# A nanobody against an XRE family regulator

The target is an XRE family DNA-binding transcriptional regulator from Actinomycetes, possibly just one domain of it: MRTISMQWNLRQVMADRGLFQTSQLLPLLEERGIHLTREHVYRLVTKPPQRLNTDVFVALCDALGCTPNDLVVPVVEQRPAAKTGTTDSGPKIGSLRPVRAKVRRPDGA

The starting binder is a nanobody, numbered sequentially along its chain: QVQLQESGGGLVQAGGSLRLSCAASGITIEDYVMAWYRQTPGKQRERIAIIFDENQARYVDSVKGRFTISRDDAKNTMYLQMNSLIPEDTAVYYCNLNEFSEDDGRNFWGRGTQVTVSS

Structure prediction before any mutation:
């Protein structure tokens, strides 16, 4: 069974471009027709969104000079196939949670 | 008071290696994004590597594959392993820390350490 989640890299992409304050996104987004409150931008940077307006998404990519893949990294976790009692006993307590190998984000923005 | 102390610089022949350290005091580095910059005379300071946590680091193309940034939060220290050095790597190297915030994060710089690569 596959468990799919998302690594949201907006904070990392901002830092890579020398932007360490979430308020710095406000003027960049306004230049692109996106009008969000300070509080909304703060949440957008600090918490992975469950829903994201595609206009906002592409505006972020343009403002930061990055691609969608730089911001959103799928994390695929596969449960061990060993559902028999013998193979899922030891490290297997941890296998009930998605703690397995995560795909590392390649360098490059 | 916060202090960043770089060490490990010096003179090395082309093809050699150096390991720079940046030891922090007065703060805990685990809350900071850390980077290495370098500067040659007459040029602007250039960021060459940045590390967000032990698994996420980024490099400029000119050092990718040769330099490795790392951090040891227990020792409150950041490192830069520099391999396959070339004369163009000659510069003063600075460590830099930035706190991520809404609009009031702290930013600190080290005093720098000279690296000289002879041909």
């Amino acid at each position: 069974m596959r468990t799919i989640s998302m690594q949201w890299n907006l904070r990392q992409v901002m830092a890579d471009r020398g932007l360490f304050q979430t308020s710095q996104l406000l003027p960049l987004l306004e230049e692109r027709g996106i009008h969000l409150t300070r509080e909304h931008v703060y949440r957008l940077v600090t918490k992975p969104p469950q829903r994201l307006n595609t206009d906002v998404f592409v505006a972020l990519c343009d403002a930061l000079g990055c691609t969608p893949n730089d911001l959103v990294v799928p994390v695929v976790e596969q449960r061990p196939a060993a559902k028999t009692g013998t193979t899922d006993s030891g490290p297997k307590i941890g296998s009930l949670r998605p703690v397995r190998a995560k795909v590392r984000r390649p360098d490059g923005a | 008071q916060v202090q960043l102390q770089e060490s490990g610089g010096g003179l090395v022949q082309a093809g050699g290696s150096l390991r720079l350290s940046c030891a922090a005091s007065g703060i805990t580095i685990e809350d900071y994004v850390m980077a290495w910059y370098r500067q040659t005379p007459g040029k602007q300071r250039e960021r060459i590597a940045i590390i967000f946590d032990e698994n996420q680091a980024r490099y400029v193309d000119s050092v990718k594959g040769r330099f490795t940034i790392s951090r040891d939060d227990a020792k409150n220290t950041m490192y830069l392993q520099m391999n396959s050095l070339i004369p163009e790597d000659t510069a003063v190297y600075y460590c830099n820390l930035n706190e991520f915030s809404e609009d009031d994060g702290r930013n600190f710089w080290g005093r720098g350490t000279q690296v000289t690569v002879s041909s």

The site includes a helical stretch of the target carrying R11, Q12, M14, A15 and D16, then a loop with F20 and Q21. T22, S23, R38, Y42 and V45 lie in helices nearby. All structures here are computed, and every statement about binding comes from a prediction of the interface, with nothing measured. Each step makes one replacement in the parent, the best design so far, and is compared with it.

## The edges of the site

The first replacement is I50V, in CDR2, and predicted affinity falls. The isoleucine only grazes target A15 and D16. Valine, one carbon shorter, keeps just the brush with D16, and the binder's pose shifts. Even a lightly touching side chain may help seat the binder, so I50 stays.

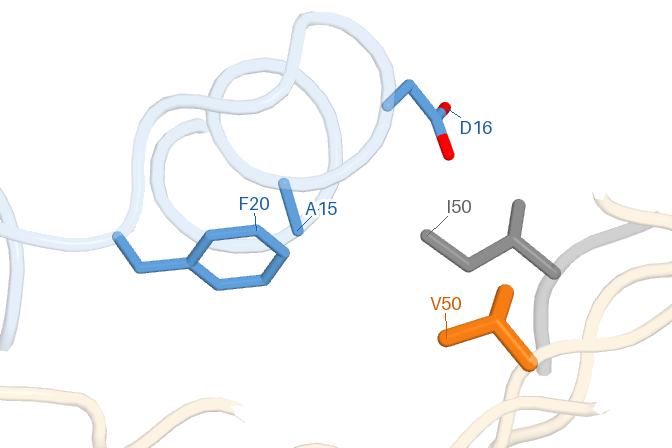
I50V near target A15, D16 and F20, with the old side chain gray, the new one orange and target residues blue. Here and below, any dashes link polar atoms that lie close in one sampled model; the description keeps to bonds found in a majority of the models.

G105S, in CDR3, ranks worse. The glycine lies at the fringe of target Q21, and the serine variant cannot be placed reliably. Glycine allows backbone angles that other residues resist, and the loop may need that freedom.

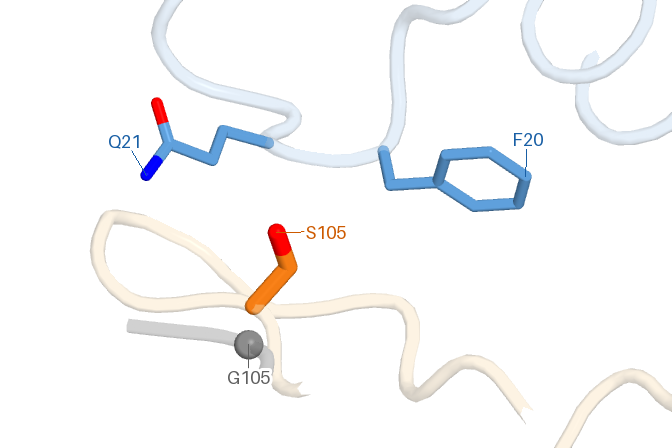
G105S with target F20 and Q21.

## The contacts of CDR3 and CDR2

With F100W, predicted affinity is about unchanged. The CDR3 phenylalanine rests against target R11, M14, F20, T22 and V45, a surface offering mostly nonpolar atoms. Tryptophan retains R11 and F20, and its broader ring may make up for the contacts it loses. A tie leaves the parent in place.

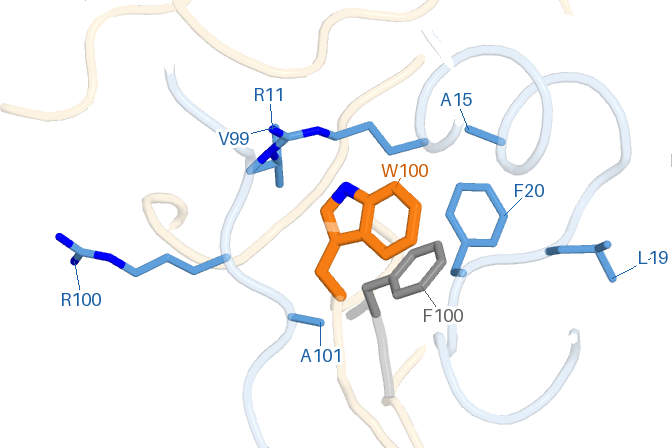
F100W, with the parent overlaid on the new pose, among target R11, A15, L19, F20, V99, R100 and A101.

R58S, in CDR2, ranks about level with the parent. Arginine lies against target D16 and forms a salt bridge with it, whereas serine merely skims Q12 and D16. That bridge seems dispensable, perhaps because the binder's framework R47 also pairs with D16 in the parent.

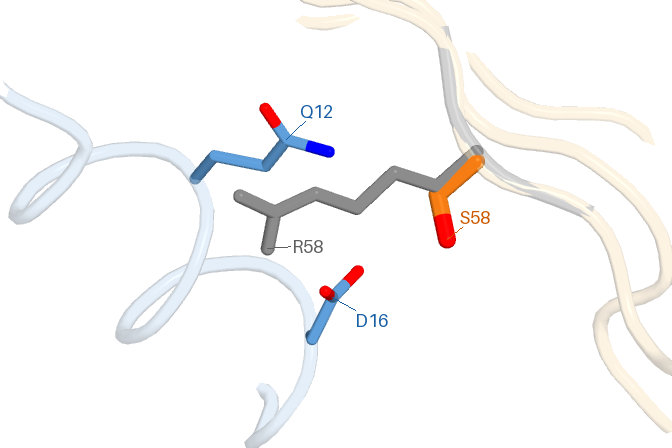
R58S, with the parent overlaid on the new pose, beside target Q12 and D16.

Next door, A57H leaves predicted affinity much as it was. Neither alanine nor histidine makes lasting contact with the target, so the added ring has little to act on.

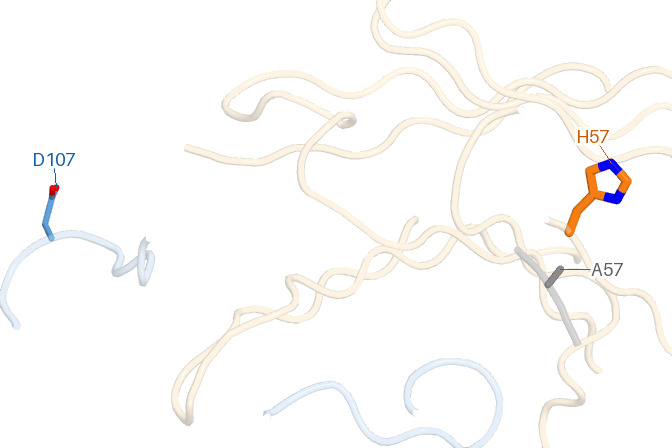
A57H with target D107.

F100E is predicted to bind far more weakly. The variant has no dependable pose to compare with the phenylalanine's. A likely cause is that glutamate removes the ring and brings a charge, costly to strip of water, toward target M14, F20 and V45.

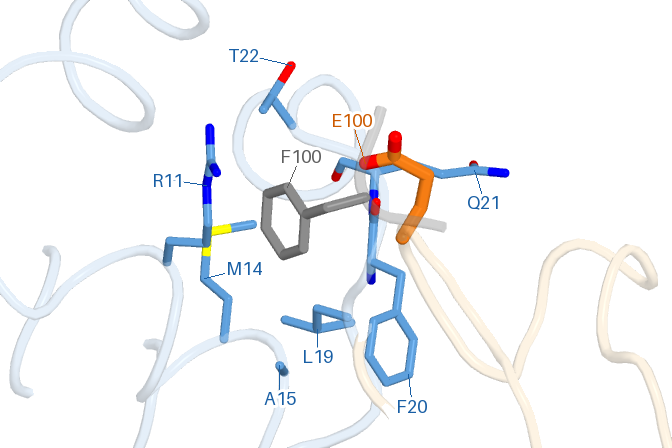
F100E, placed on the parent's pose, among target R11, M14, A15, L19, F20, Q21 and T22.

F100V also ranks far worse, and again the binder finds no trustworthy placement. Valine is nonpolar but short and branched, and probably cannot span the surface from target R11 to V45 as phenylalanine does. Hydrophobic character alone is evidently not enough here.

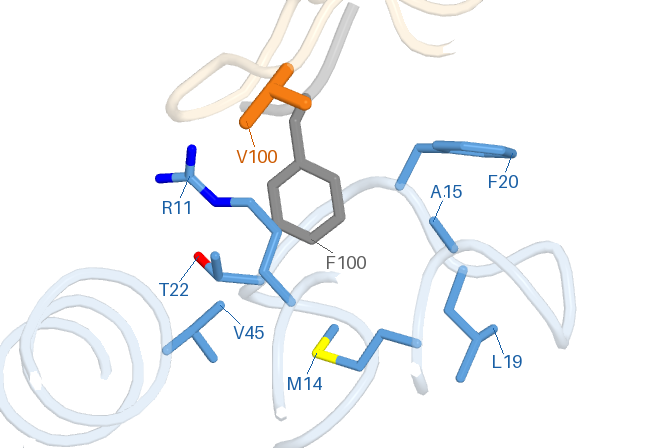
F100V, placed on the parent's pose, among target R11, M14, A15, L19, F20, T22 and V45.

With E102I, in CDR3, predicted affinity rises. The glutamate forms a salt bridge with target R38, while its backbone hydrogen bonds to T22 and S23. Isoleucine keeps those backbone bonds and, in a shifted pose, nestles against R38 and Y42. Arginine has a hydrocarbon stem as well as a charged tip, and covering that stem and the tyrosine ring may be worth more than the ion pair. This design becomes the parent.

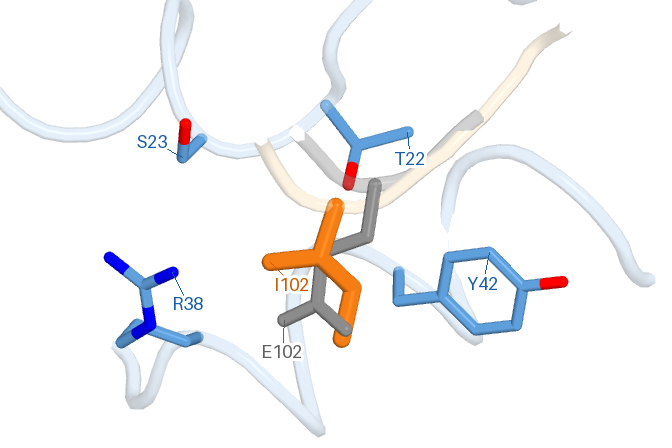
E102I with target T22, S23, R38 and Y42.

## Around target F20 and the neighboring polar residues

V33L, in CDR1, is predicted to bind more weakly. Both side chains lean on target F20, but the pose moves with leucine, and binder D103 picks up a hydrogen bond to target S23. The contacts do not explain the loss, though the longer side chain may nudge the binder out of position.

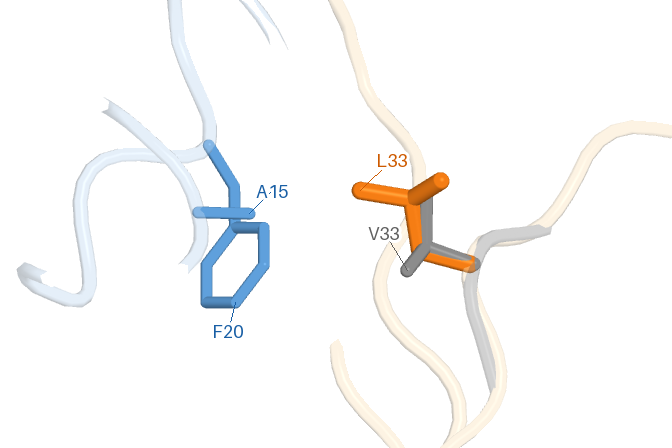
V33L, with the parent overlaid on the new pose, beside target A15 and F20.

R58F lowers predicted affinity. In this parent, arginine touches target Q12 and pairs with D16, and phenylalanine keeps only the Q12 contact. The pose shifts, binder Q56 loses its hydrogen bond to Q12, and binder D103 gains one to S23. Since serine was tolerated in the earlier parent, a bulky ring disturbing this polar patch is a likelier cause than the missing salt bridge alone.

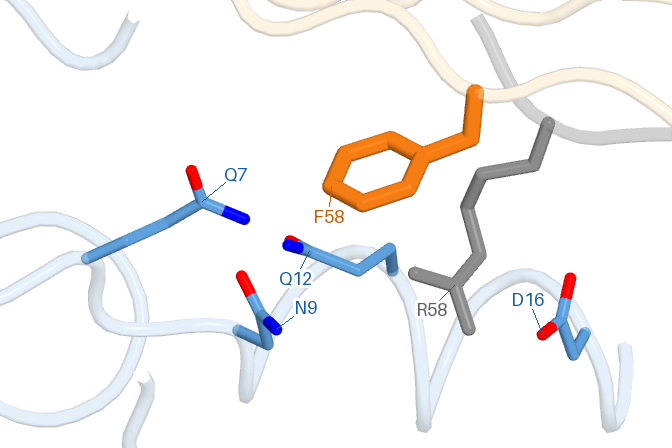
R58F with target Q7, N9, Q12 and D16.

N98Q, in CDR3, is predicted to bind more tightly. Both amides sit against target F20, and glutamine's extra methylene may let it fit the ring more comfortably. Binder V33 loses its packing with F20, while binder D103 gains the hydrogen bond to S23. That bond also appeared with V33L and R58F, so it is no guarantee of improvement. The new parent carries E102I/N98Q.

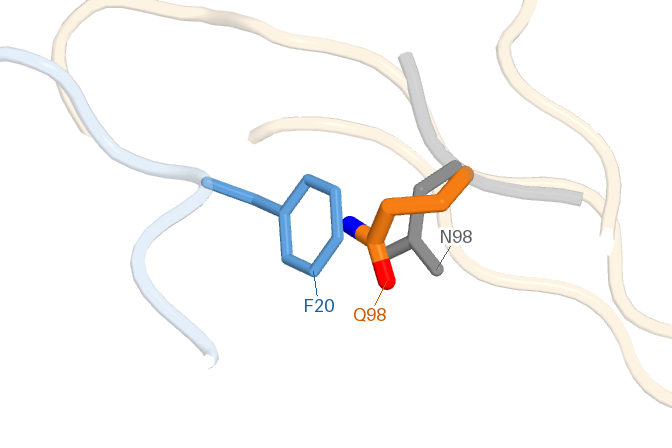
N98Q, with the parent overlaid on the new pose, beside target F20.

Predicted affinity falls with D103Q. This CDR3 aspartate bonds to target Q21 through its backbone, hydrogen bonds to S23 and forms a salt bridge with R38. Glutamine, longer and neutral, only brushes these residues as the pose shifts. The short acid seems well matched to them, especially now that position 102 offers R38 no charge.

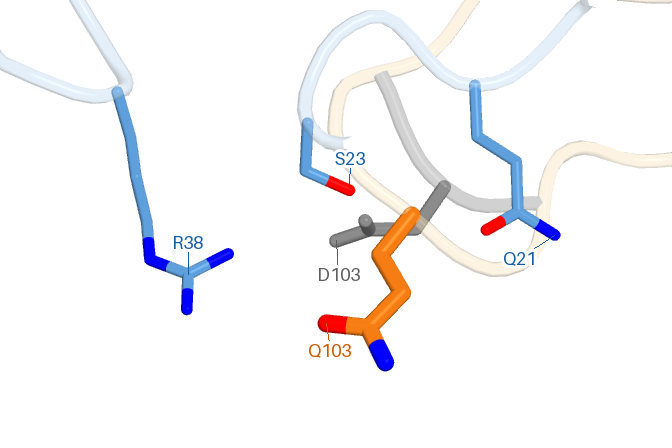
D103Q with target Q21, S23 and R38.

Q98W ranks far worse. Tryptophan keeps glutamine's contact with target F20 and reaches A15 as well, while binder F100 adds a contact with T22. Nothing in these contacts accounts for the drop. Perhaps the space suits a slim amide, and a rigid double ring crowds it.

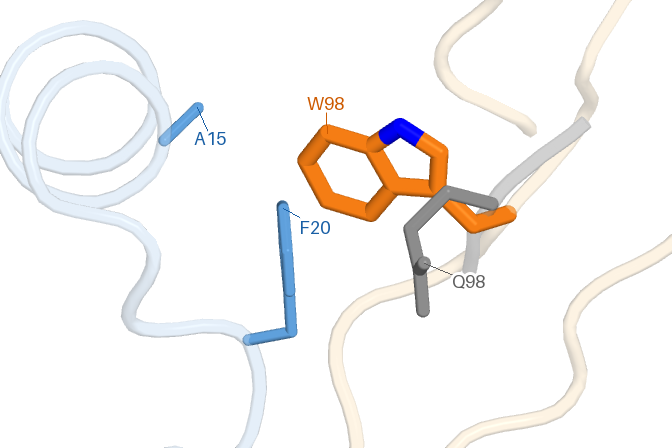
Q98W with target A15 and F20.

## The binding loops and their outer positions

R106K, in CDR3, raises predicted affinity. Both residues are positively charged, and neither holds a steady contact with the target. The contacts leave the gain unexplained, although an indirect effect on the loop is possible. K106 joins I102 and Q98 in the parent.

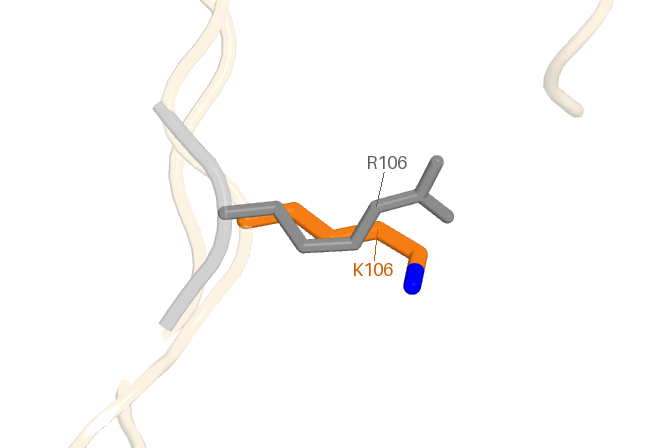
R106K, with no target residue near enough to draw.

F52L, in CDR2, is predicted to bind far more weakly. Phenylalanine covers target R11, Q12 and A15 along the helix, and leucine no longer reaches A15. Binder Q56 also loses its hydrogen bond to Q12, and binder V33's renewed contact with F20 does not compensate. The flat ring probably fits over the small alanine and steadies CDR2 on the helix.

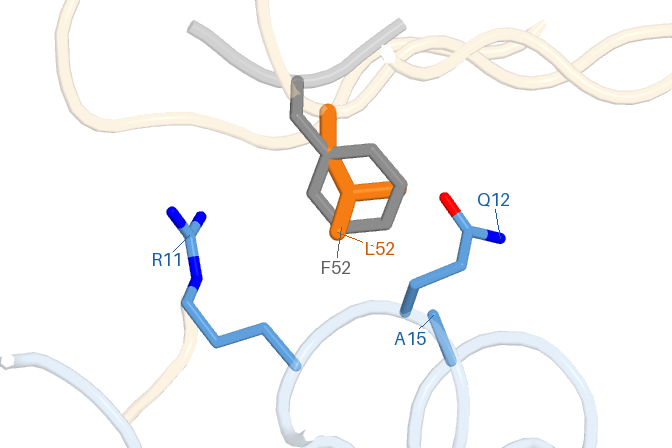
F52L with target R11, Q12 and A15.

E99L, in CDR3, makes no real difference to the ranking. The pose shifts, but leucine, like glutamate, only skims target F20. A nonpolar side chain presumably earns little where it covers so little of the target, and E99 stays.

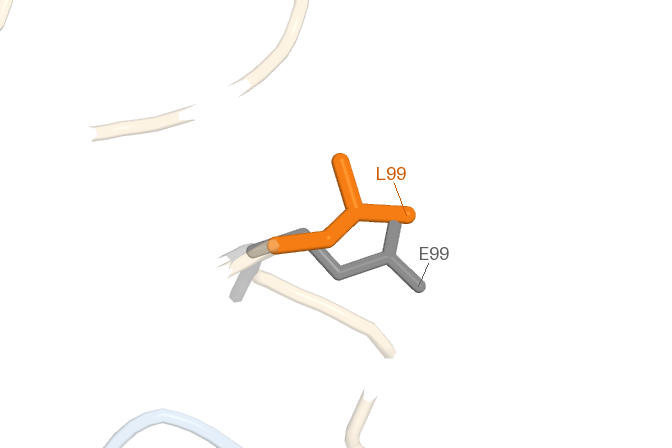
E99L, with the parent overlaid on the new pose and no target residue near enough to draw.

For F100M, predicted affinity falls. Methionine keeps phenylalanine's contacts with target R11, F20 and V45, and exchanges M14 for T22. It has the reach but is thin and flexible. Taken with the tryptophan, glutamate and valine results, this suggests that the position favors a large, rigid aromatic face.

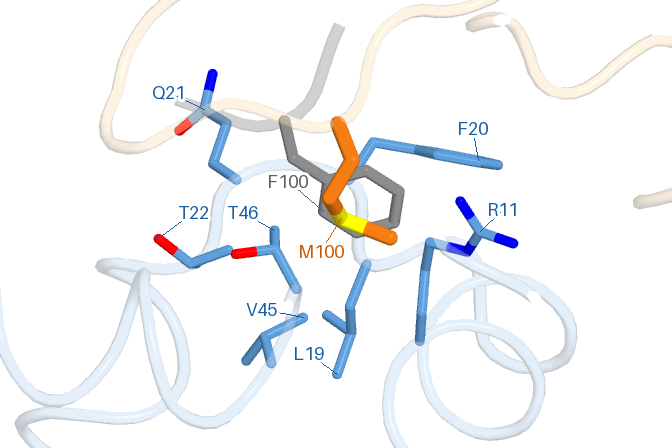
F100M with target R11, L19, F20, Q21, T22, V45 and T46.

T28I, in CDR1, ranks about the same as the parent. Neither side chain engages the target consistently, so trading a hydroxyl for hydrocarbon offers nothing to the interface. T28 is retained.

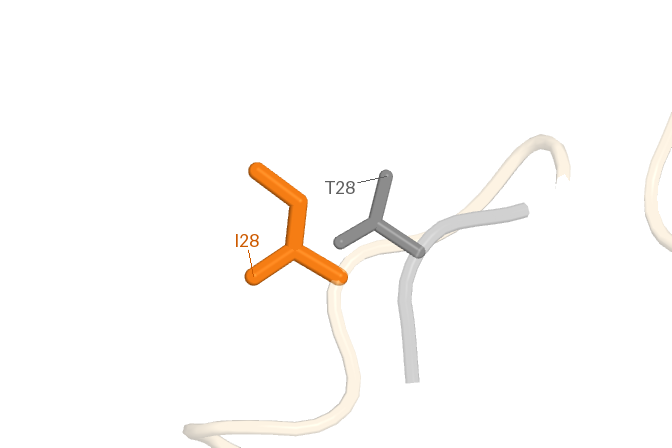
T28I, with no target residue near enough to draw.

S101G, in CDR3, sends predicted affinity sharply down. Glycine preserves serine's backbone hydrogen bonds to target F20 and T22, but neighboring binder I102 loses its own to T22 and S23. New contacts from binder I50 to F20, F100 to A15 and D103 to the S23 backbone do not make up for this. Serine probably restrains the loop in a shape that lets consecutive residues pair with the target's backbone.

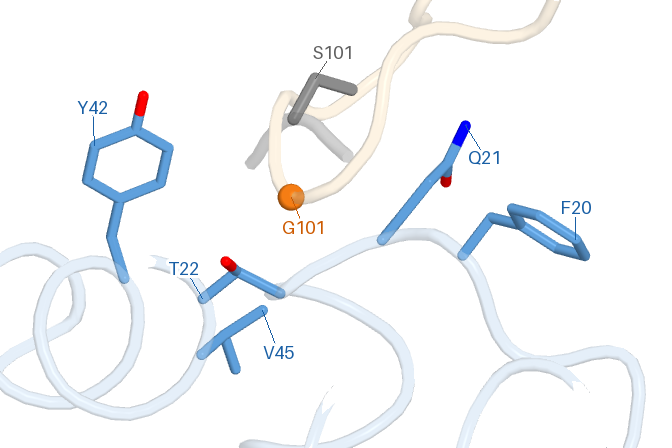
S101G with target F20, Q21, T22, Y42 and V45.

## The whole interface

The best design carries N98Q/E102I/R106K and ranks far better than the start, although confidence in its modelled interface is only moderate.

Its sequence is: QVQLQESGGGLVQAGGSLRLSCAASGITIEDYVMAWYRQTPGKQRERIAIIFDENQARYVDSVKGRFTISRDDAKNTMYLQMNSLIPEDTAVYYCNLQEFSIDDGKNFWGRGTQVTVSS

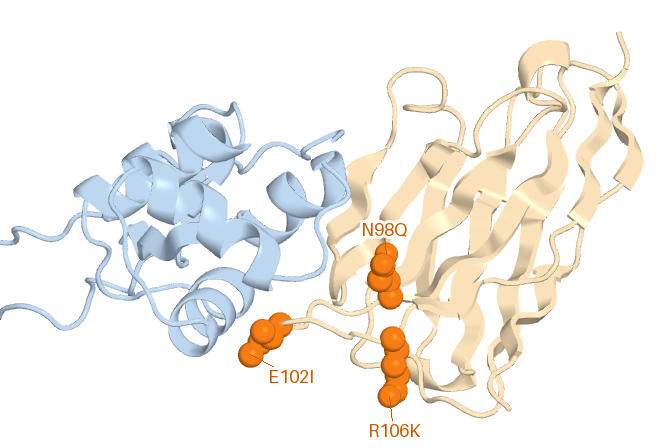
The final complex, with the target pale blue, the binder pale orange and the side chains that differ from the start as orange spheres.

The predictions favor aromatic side chains at two binder positions: F100 against target R11, M14, F20 and V45, and F52 across R11, Q12 and A15. Tryptophan is tolerated at 100, but none of the nonaromatic replacements tried at either position matches the ring.

They also favor a CDR3 whose backbone pairs with target F20 through S23. That stretch does best with serine at 101, nonpolar isoleucine at 102 against R38 and Y42, and a short acid at 103 for S23 and R38. Glutamine at 98 suits target F20, and lysine is preferred at 106 for reasons the contacts do not reveal.

Along the target's helix, binder R47 and R58 pair with D16, Q56 bonds to Q12 and D53 pairs with R11. Of these binder positions only 58 is tested, and its charge appears optional. The predictions argue against bulky rings at 58 and 98, leucine at 33, valine at 50, glycine at 101 and serine in place of G105, while the replacements tried at 28, 57 and 99 offer no gain.